The target is an Arm DNA-binding domain-containing protein from Neisseriales, possibly just one domain of the full protein. The site is a face of beta strands bearing aromatic and positively charged side chains, bordered by loops and a long helix.

Target sequence: MPLTKLEVDKAKPKDDGKIAKIADGLGLSLWVMPNGAKYWRFKYRWAEKEKSLALGVYPEVSLKAARTKRDEARRILSSGTDPSLQRQNDKLARKMAEKKQL

The starting template, a helical minibinder of 76 residues: MSKKKRKLLSLFRRLLRKRLAEIGLGGNEAIFRAYEEMAEKMSEDELLDYMMQNLTDEEKEPEEAAEIMRGEDDEQ

Structure prediction before any mutation:
Amino acid sequence: MPLTKLEVDKAKPKDDGKIAKIADGLGLSLWVMPNGAKYWRFKYRWAEKEKSLALGVYPEVSLKAARTKRDEARRILSSGTDPSLQRQNDKLARKMAEKKQL
Amino acid sequence: MSKKKRKLLSLFRRLLRKRLAEIGLGGNEAIFRAYEEMAEKMSEDELLDYMMQNLTDEEKEPEEAAEIMRGEDDEQ
């Protein structure tokens, strides 16, 4: 079942120190770390490996924004591109544009 | 430096080497050293946060970091 904002606000770390992973759907989960930090992660498979993409930190990235970012990552994946690699290539291109001063 | 921080840095170096290789910078020791210096100055929580946001693509990688944060290093 999809998460509510209340469930996101109330999510607690697990007592055993493992990551608490609470699914929203379509690959999006809230991850609660042992120290209490809350991350949005998109889980997917690429080249026979399970991967996850960091979509940001709650509450800086809201549940609604995380769902938008999840949907973007899903479209990139369906187009045949690793969304993690595309993010890294985009960061590099942006950095090179800043340095060139054309 | 704490034993927990030392374990986090060891994981950070391995993941950073992998990431730099993936983006074509695997042999650039100056870039590696710059990130290493940044990480050495971070608190344990800050370094964990950086790794979670930037380096941990494979599912077991976040779990490795979480295990270190459990504080198992003081059993002696």
């Amino acid at each position: 079942m999809p998460l509510t904002k209340l469930e996101v606000d109330k999510a607690k770390p697990k007592d055993d120190g493992k990551i608490a992973k609470i699914a929203d759907g379509l690959g999006l989960s809230l991850w609660v770390m042992p120290n209490g930090a809350k991350y949005w992660r998109f889980k997917y498979r690429w080249a026979e490996k399970e991967k996850s993409l960091a979509l940001g930190v709650y509450p800086e990235v809201s549940l609604k924004a995380a769902r938008t970012k999840r949907d973007e990552a899903r479209r990139i994946l369906s187009s045949g591109t690793d969304p993690s690699l595309q993010r890294q290539n985009d960061k590099l291109a942006r950095k090179m544009a800043e340095k060139k001063q054309l | 430096m704490s034993k927990k921080k030392r374990k986090l840095l060891s994981l950070f170096r391995r993941l950073l080497r992998k990431r730099l290789a993936e983006i074509g910078l695997g042999g650039n020791e100056a870039i590696f050293r710059a990130y290493e210096e940044m990480a050495e100055k971070m608190s344990e929580d800050e370094l964990l946060d950086y790794m979670m946001q930037n380096l941990t693509d494979e599912e077991k990688e976040p779990e490795e970091a979480a295990e270190i944060m459990r504080g198992e290093d003081d059993e002696q």

Every structure and effect described here is a computer prediction, with no experimental confirmation.

The first step, Asp57→Ser in the binder's loop, makes little difference in silico. Asp57 rests against the target's Lys51 and hydrogen-bonds to its Ser84 and Ser52. Serine keeps only the Ser52 bond, which runs from backbone to backbone, suggesting that the aspartate side chain adds little. The template stays.

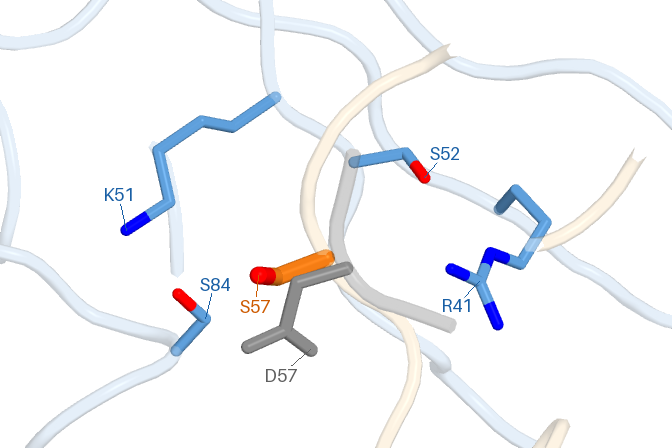
Asp57→Ser near the target's Lys51, Ser52 and Ser84, with the old side chain gray, the new one orange and target residues blue. Only one of the repeated predictions is pictured each time, with dashes for its possible hydrogen bonds; the text counts only contacts that most of the models share.

Met52→Gln, in the binder's third helix, is predicted to destabilize the complex severely. Methionine lies across the target's Trp31, Met33 and Tyr39, while its backbone bonds to Arg41. With glutamine, the model finds no reliable placement for the binder. A polar amide is probably a poor match for this greasy patch.

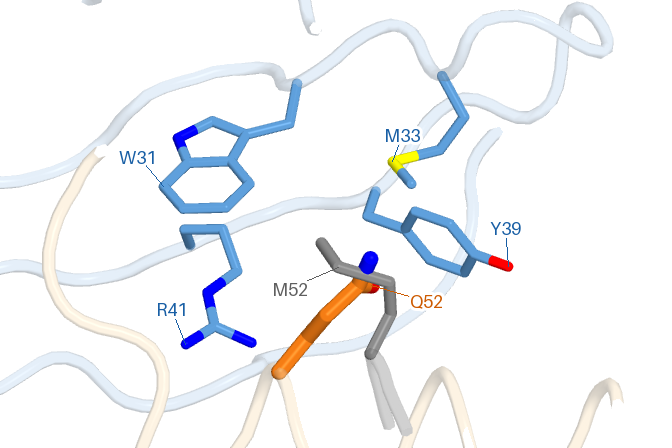
Met52→Gln with the target's Trp31, Met33, Tyr39 and Arg41.

Together, Gln53→Asn, Ala66→Met and Arg70→Ile underperform the template in silico. The shorter Asn53 only grazes the target's Val57, where glutamine packed. Met66 adds the target's Met33 to alanine's partners, Ile19 and Pro34, and Ile70 reaches Pro34 but cannot make arginine's hydrogen bond to the Asp16 backbone. The cost cannot be pinned on any one substitution.

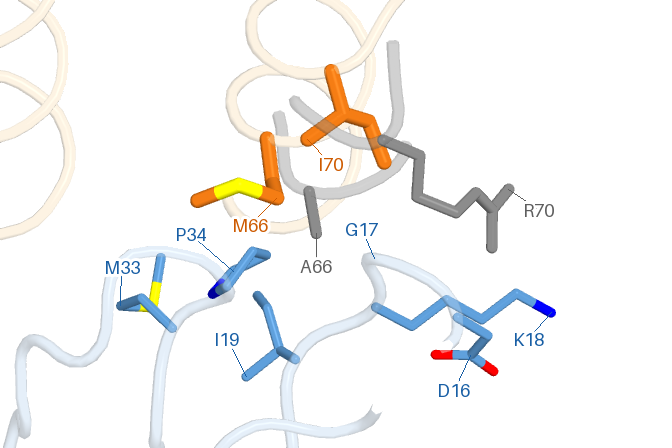
Ala66→Met and Arg70→Ile near the target's Asp16, Gly17, Ile19, Met33 and Pro34.

Ala66→Leu alone leaves the binder about as likely to bind, by the model. Leucine also reaches the target's Met33, but the binder's Leu48 loses that contact and its Glu59 loses a salt bridge to Lys21. The extra bulk seems to trade one interaction for another, and alanine stays.

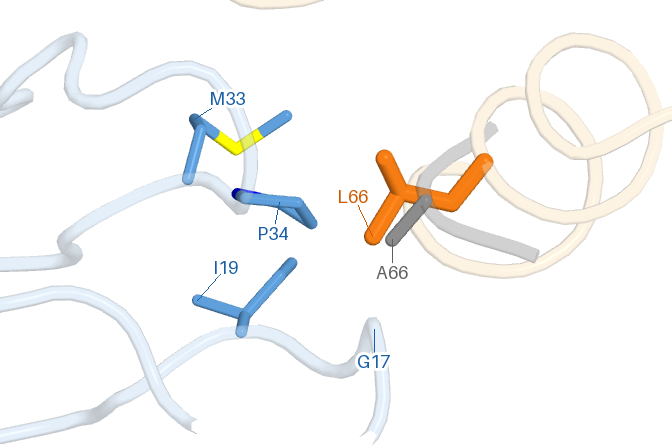
Ala66→Leu with the target's Ile19, Met33 and Pro34.

Pro62→Glu, in the binder's fourth helix, is another computed draw. Glutamate keeps proline's contact with the target's Trp31 and adds a salt bridge to Arg41 and a hydrogen bond to Ser52. The binder's Glu58 meanwhile loses its bridge to the target's Lys49, which may cancel the gain. The substitution is not kept.

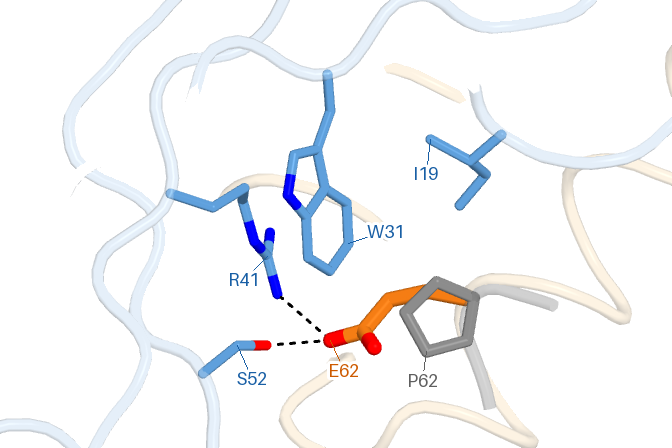
Pro62→Glu with the target's Trp31, Arg41 and Ser52.

With Leu48→Met, Asp49→Ala and Asp57→Ser, the design is far less likely to bind, by the model. Met48 still meets the target's Met33, but Ala49 cannot hydrogen-bond to the Tyr39 hydroxyl as aspartate did. Since Ser57 was harmless alone, suspicion falls on the other substitutions or the combination.

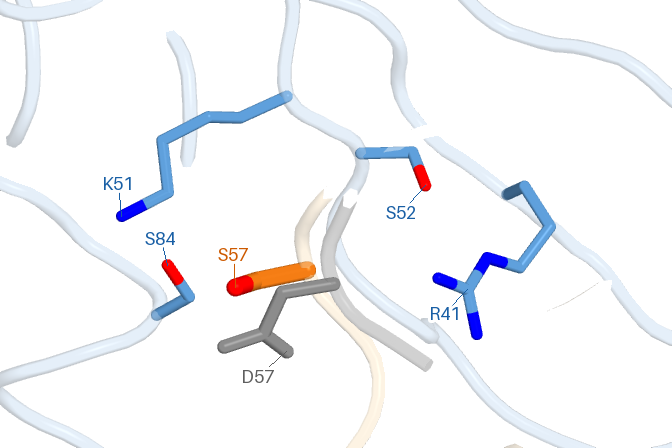
Asp57→Ser, one of this step's substitutions, near the target's Lys51, Ser52 and Ser84.

Leu48→Asn on its own is predicted to destabilize the complex. Leucine packed against the target's Met33; asparagine does too, while also touching Tyr39 and hydrogen-bonding to Asn35. However, the binder sits differently, so these added contacts belong to another, apparently less favorable arrangement.

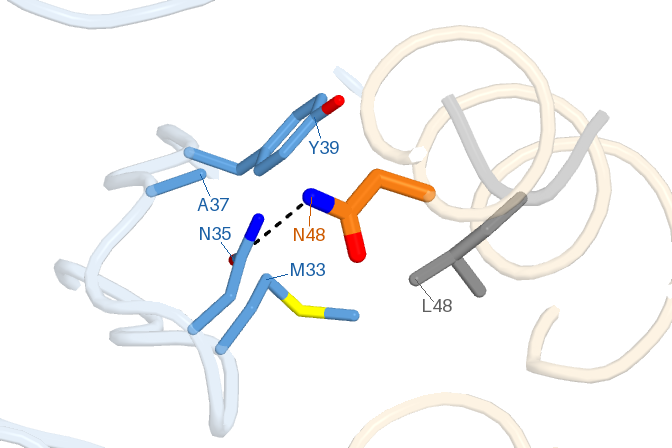
Leu48→Asn with the target's Met33, Asn35 and Tyr39.

The next step combines Arg19→Gln, Leu48→Ala and Asp49→Asn, and underperforms in silico. Gln19 preserves the contact with the target's Gln88, and Asn49 the bond to Tyr39. Ala48 has no lasting hold on the target, and Glu59 loses its bridge to the target's Lys21. Lost packing at position 48 is a plausible cause, though it is not isolated.

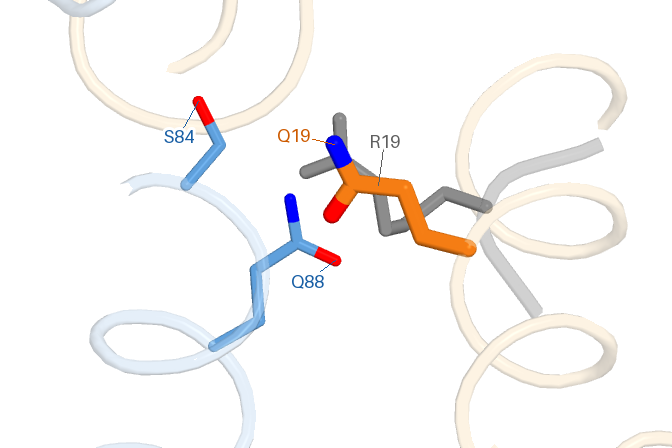
Arg19→Gln near the target's Ser84 and Gln88.

Leu48→His, Glu63→Trp and Arg70→His are together predicted to destabilize the complex greatly. No dependable pose emerges, so only the old contacts offer clues. Leu48 met the target's Met33, Glu63 paired with Lys21, and Arg70 bonded to the Asp16 backbone. Tryptophan cannot form that salt bridge, and the new rings may fit poorly.

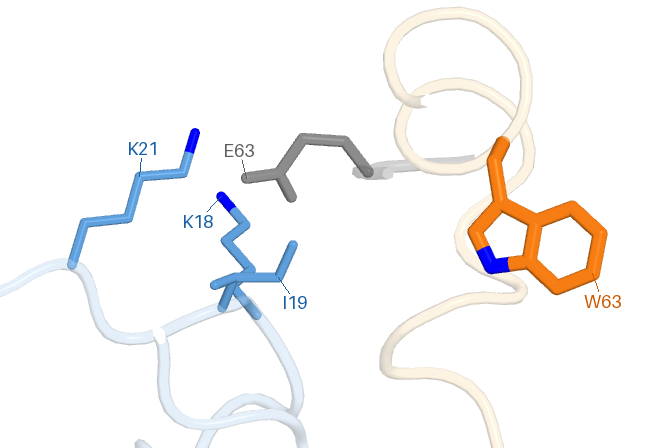
Glu63→Trp, overlaid on the template's pose, near the target's Lys18, Ile19 and Lys21.

By the model, Leu48→Tyr, Glu59→Arg and Ala66→Ser make binding less likely. Tyr48 meets the target's Tyr39 instead of Met33, and Ser66 gives up alanine's packing on Ile19 and Pro34. Arg59 forfeits the salt bridges to the target's Lys21 and Lys43. Placing a positive charge near those lysines may well hurt, but any of the three could contribute.

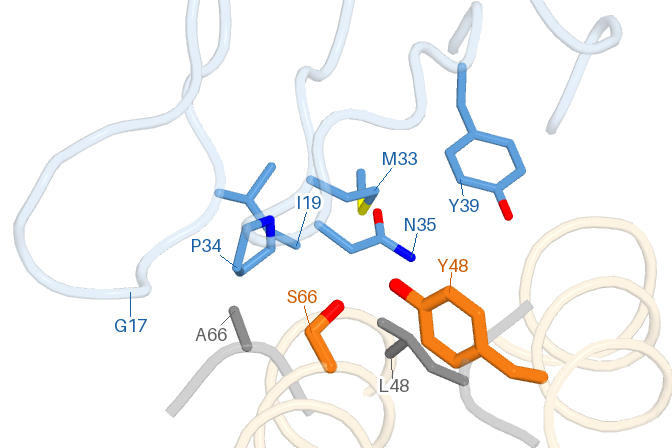
Ala66→Ser and Leu48→Tyr near the target's Ile19, Met33, Pro34 and Tyr39.

Gln53→Val performs on a par with the template in silico. Valine merely brushes the target's Val57, while contacts elsewhere are both gained and lost. Glutamine's packing here looks dispensable, but with nothing won, it stays.

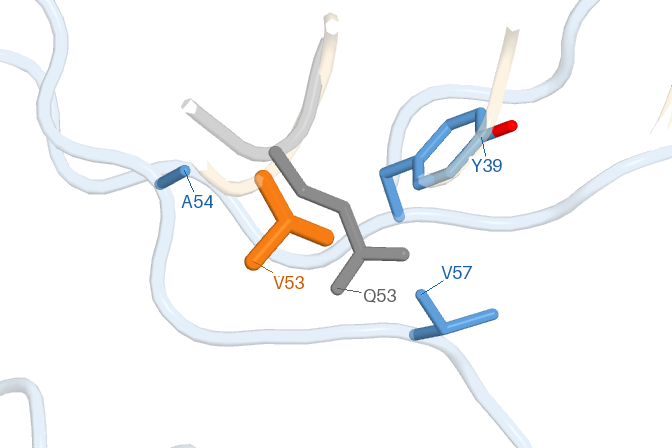
Gln53→Val with the target's Tyr39, Ala54 and Val57.

Pro62→Gly is predicted to stabilize the complex. Glycine hardly touches the target's Trp31, where proline packed, but the binder's Glu59 now lies against Trp31 and Lys43 and no longer sits close to the like-charged Glu50. Removing the ring may let this end of the helix settle better. The variant becomes the template.

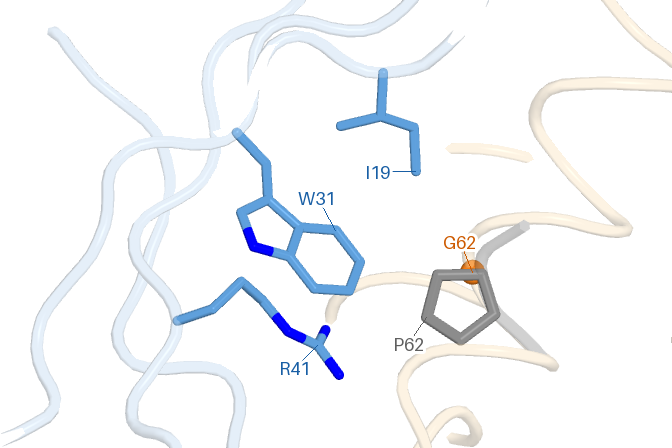
Pro62→Gly with the target's Ile19, Trp31 and Arg41.

Glu44→Asn outperforms that template in silico and is carried forward. Neither side chain makes steady contact with the target. The binder's Met69, far away in sequence, gains packing against the target's Asn35, but the contacts do not really explain the improvement.

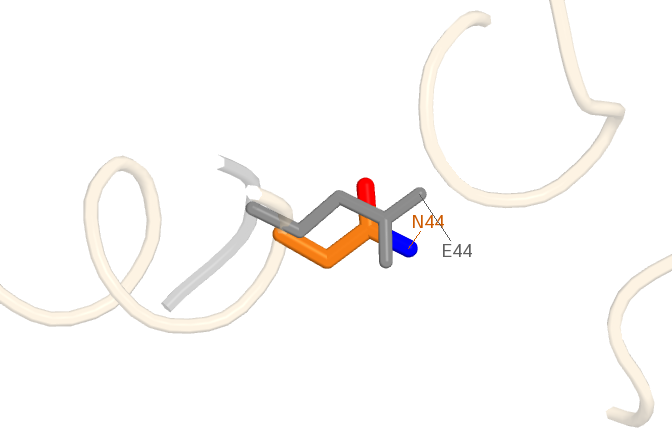
Glu44→Asn, with no target residue near enough to be drawn.

Arg19→Lys, Gln53→Asn and Met69→Asn leave the design less likely to bind, by the model. Lys19 keeps the contact with the target's Gln88, whereas Asn53 and Asn69 only skim Val57 and Asn35, where the longer side chains packed. Asn53 has now appeared in two weaker designs, though never alone.

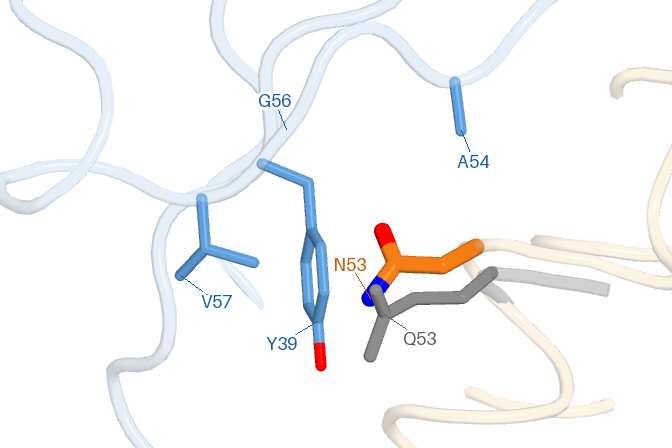
Gln53→Asn near the target's Tyr39, Ala54, Gly56 and Val57.

Arg70→Lys has no clear effect on predicted stability. In this template arginine simply rests on the target's Gly17, and lysine does the same while also reaching Pro34. Either long, positive side chain appears to serve, and arginine is retained.

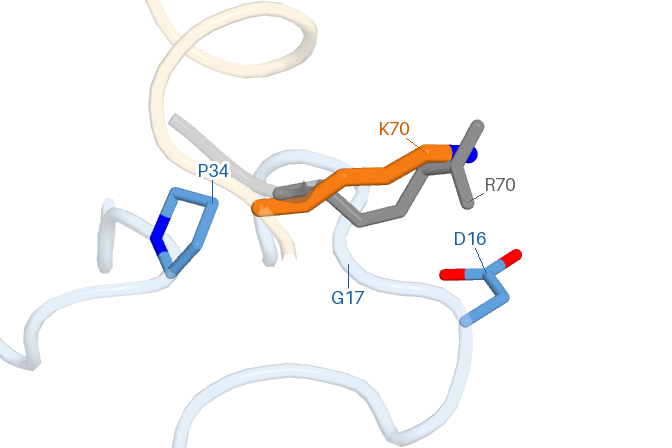
Arg70→Lys with the target's Asp16, Gly17 and Pro34.

Ile31→Leu, Met51→Ile and Asp57→Gln jointly outperform the template in silico. The binder's positions 31 and 51 have no steady target contact before or after. Gln57 keeps the backbone bond to the target's Ser52 and the packing on Lys51, and adds a hydrogen bond to Lys51 and contact with Ser84. The binder's Gln53 also gains a bond to the target's Gly56 backbone, while Leu48 leaves Met33. Glutamine's reach is an appealing explanation, but the other substitutions could act through the binder's fold. All three enter the template.

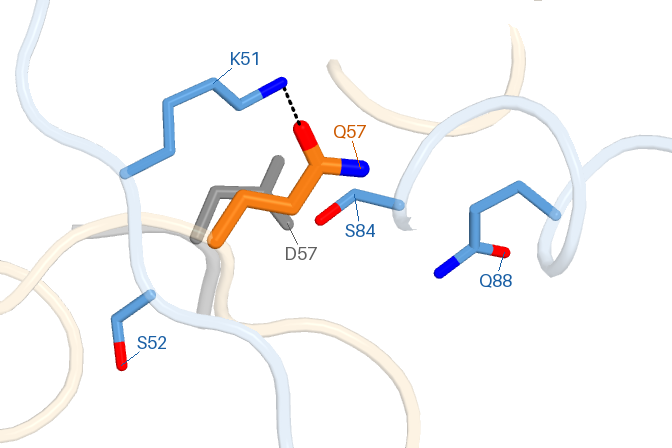
Asp57→Gln with the target's Lys51, Ser52, Ser84 and Gln88.

Gln57→Val is predicted to destabilize the complex. The contacts with the target's Lys51, Ser52 and Ser84 give way to a backbone bond to Arg41. The binder shifts, and its first helix loses its packing on the target's Gln88 and Leu92. Aspartate, serine and glutamine all kept the Ser52 bond, so branched, nonpolar valine may disturb the loop's backbone pairing. Gln57 stays.

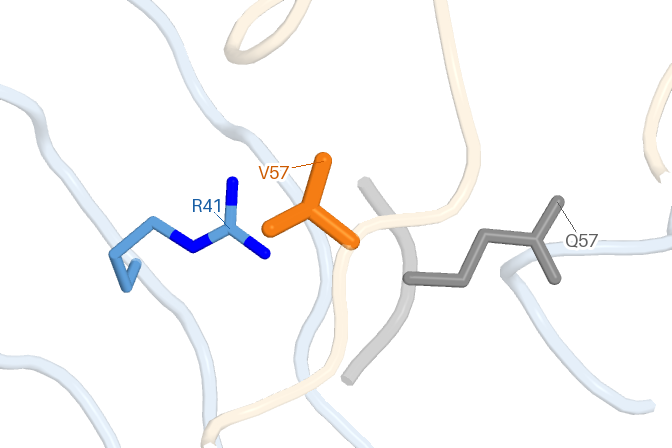
Gln57→Val near the target's Arg41, with the previous binder overlaid on the new pose.

The best design overall carries Ile31→Leu, Glu44→Asn, Met51→Ile, Asp57→Gln and Pro62→Gly. It far outperforms the start in silico, and its interface is predicted with confidence.

Final sequence: MSKKKRKLLSLFRRLLRKRLAEIGLGGNEALFRAYEEMAEKMSNDELLDYIMQNLTQEEKEGEEAAEIMRGEDDEQ

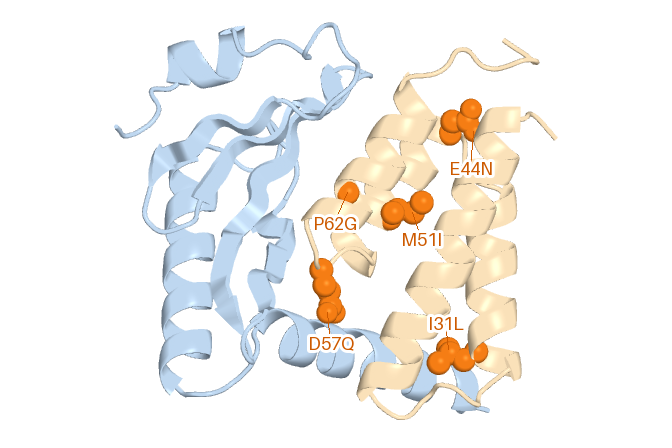
The final complex, with the target pale blue, the binder pale orange and side chains that differ from the start as orange spheres.

For this target, the predictions favor a binder that lays a hydrophobic side chain, here Met52, across the target's Trp31, Met33 and Tyr39. Nearby, the binder's Asp45 and Asp49 supply hydrogen-bond partners for the target's Asn35 and Tyr39. Position 57 does best with a polar residue that preserves backbone pairing with the target's Ser52, and acidic residues at 59 and 63 complement its Lys21 and Lys43. Small side chains suffice in the fourth helix, with glycine preferred at 62 and alanine as good as leucine at 66. At the edge, the binder's Arg19, Ile23, Leu25 and Tyr35 rest along the target's long helix.

The clearest things to avoid, by the model, are glutamine at 52, valine at 57 and asparagine at 48. Every design that replaced Leu48 fared worse, although its own contact is absent from the final complex. Removing the hydrogen bond at 49, reversing the charge at 59 and placing asparagine at 53 also look risky, but these were only tested alongside other substitutions.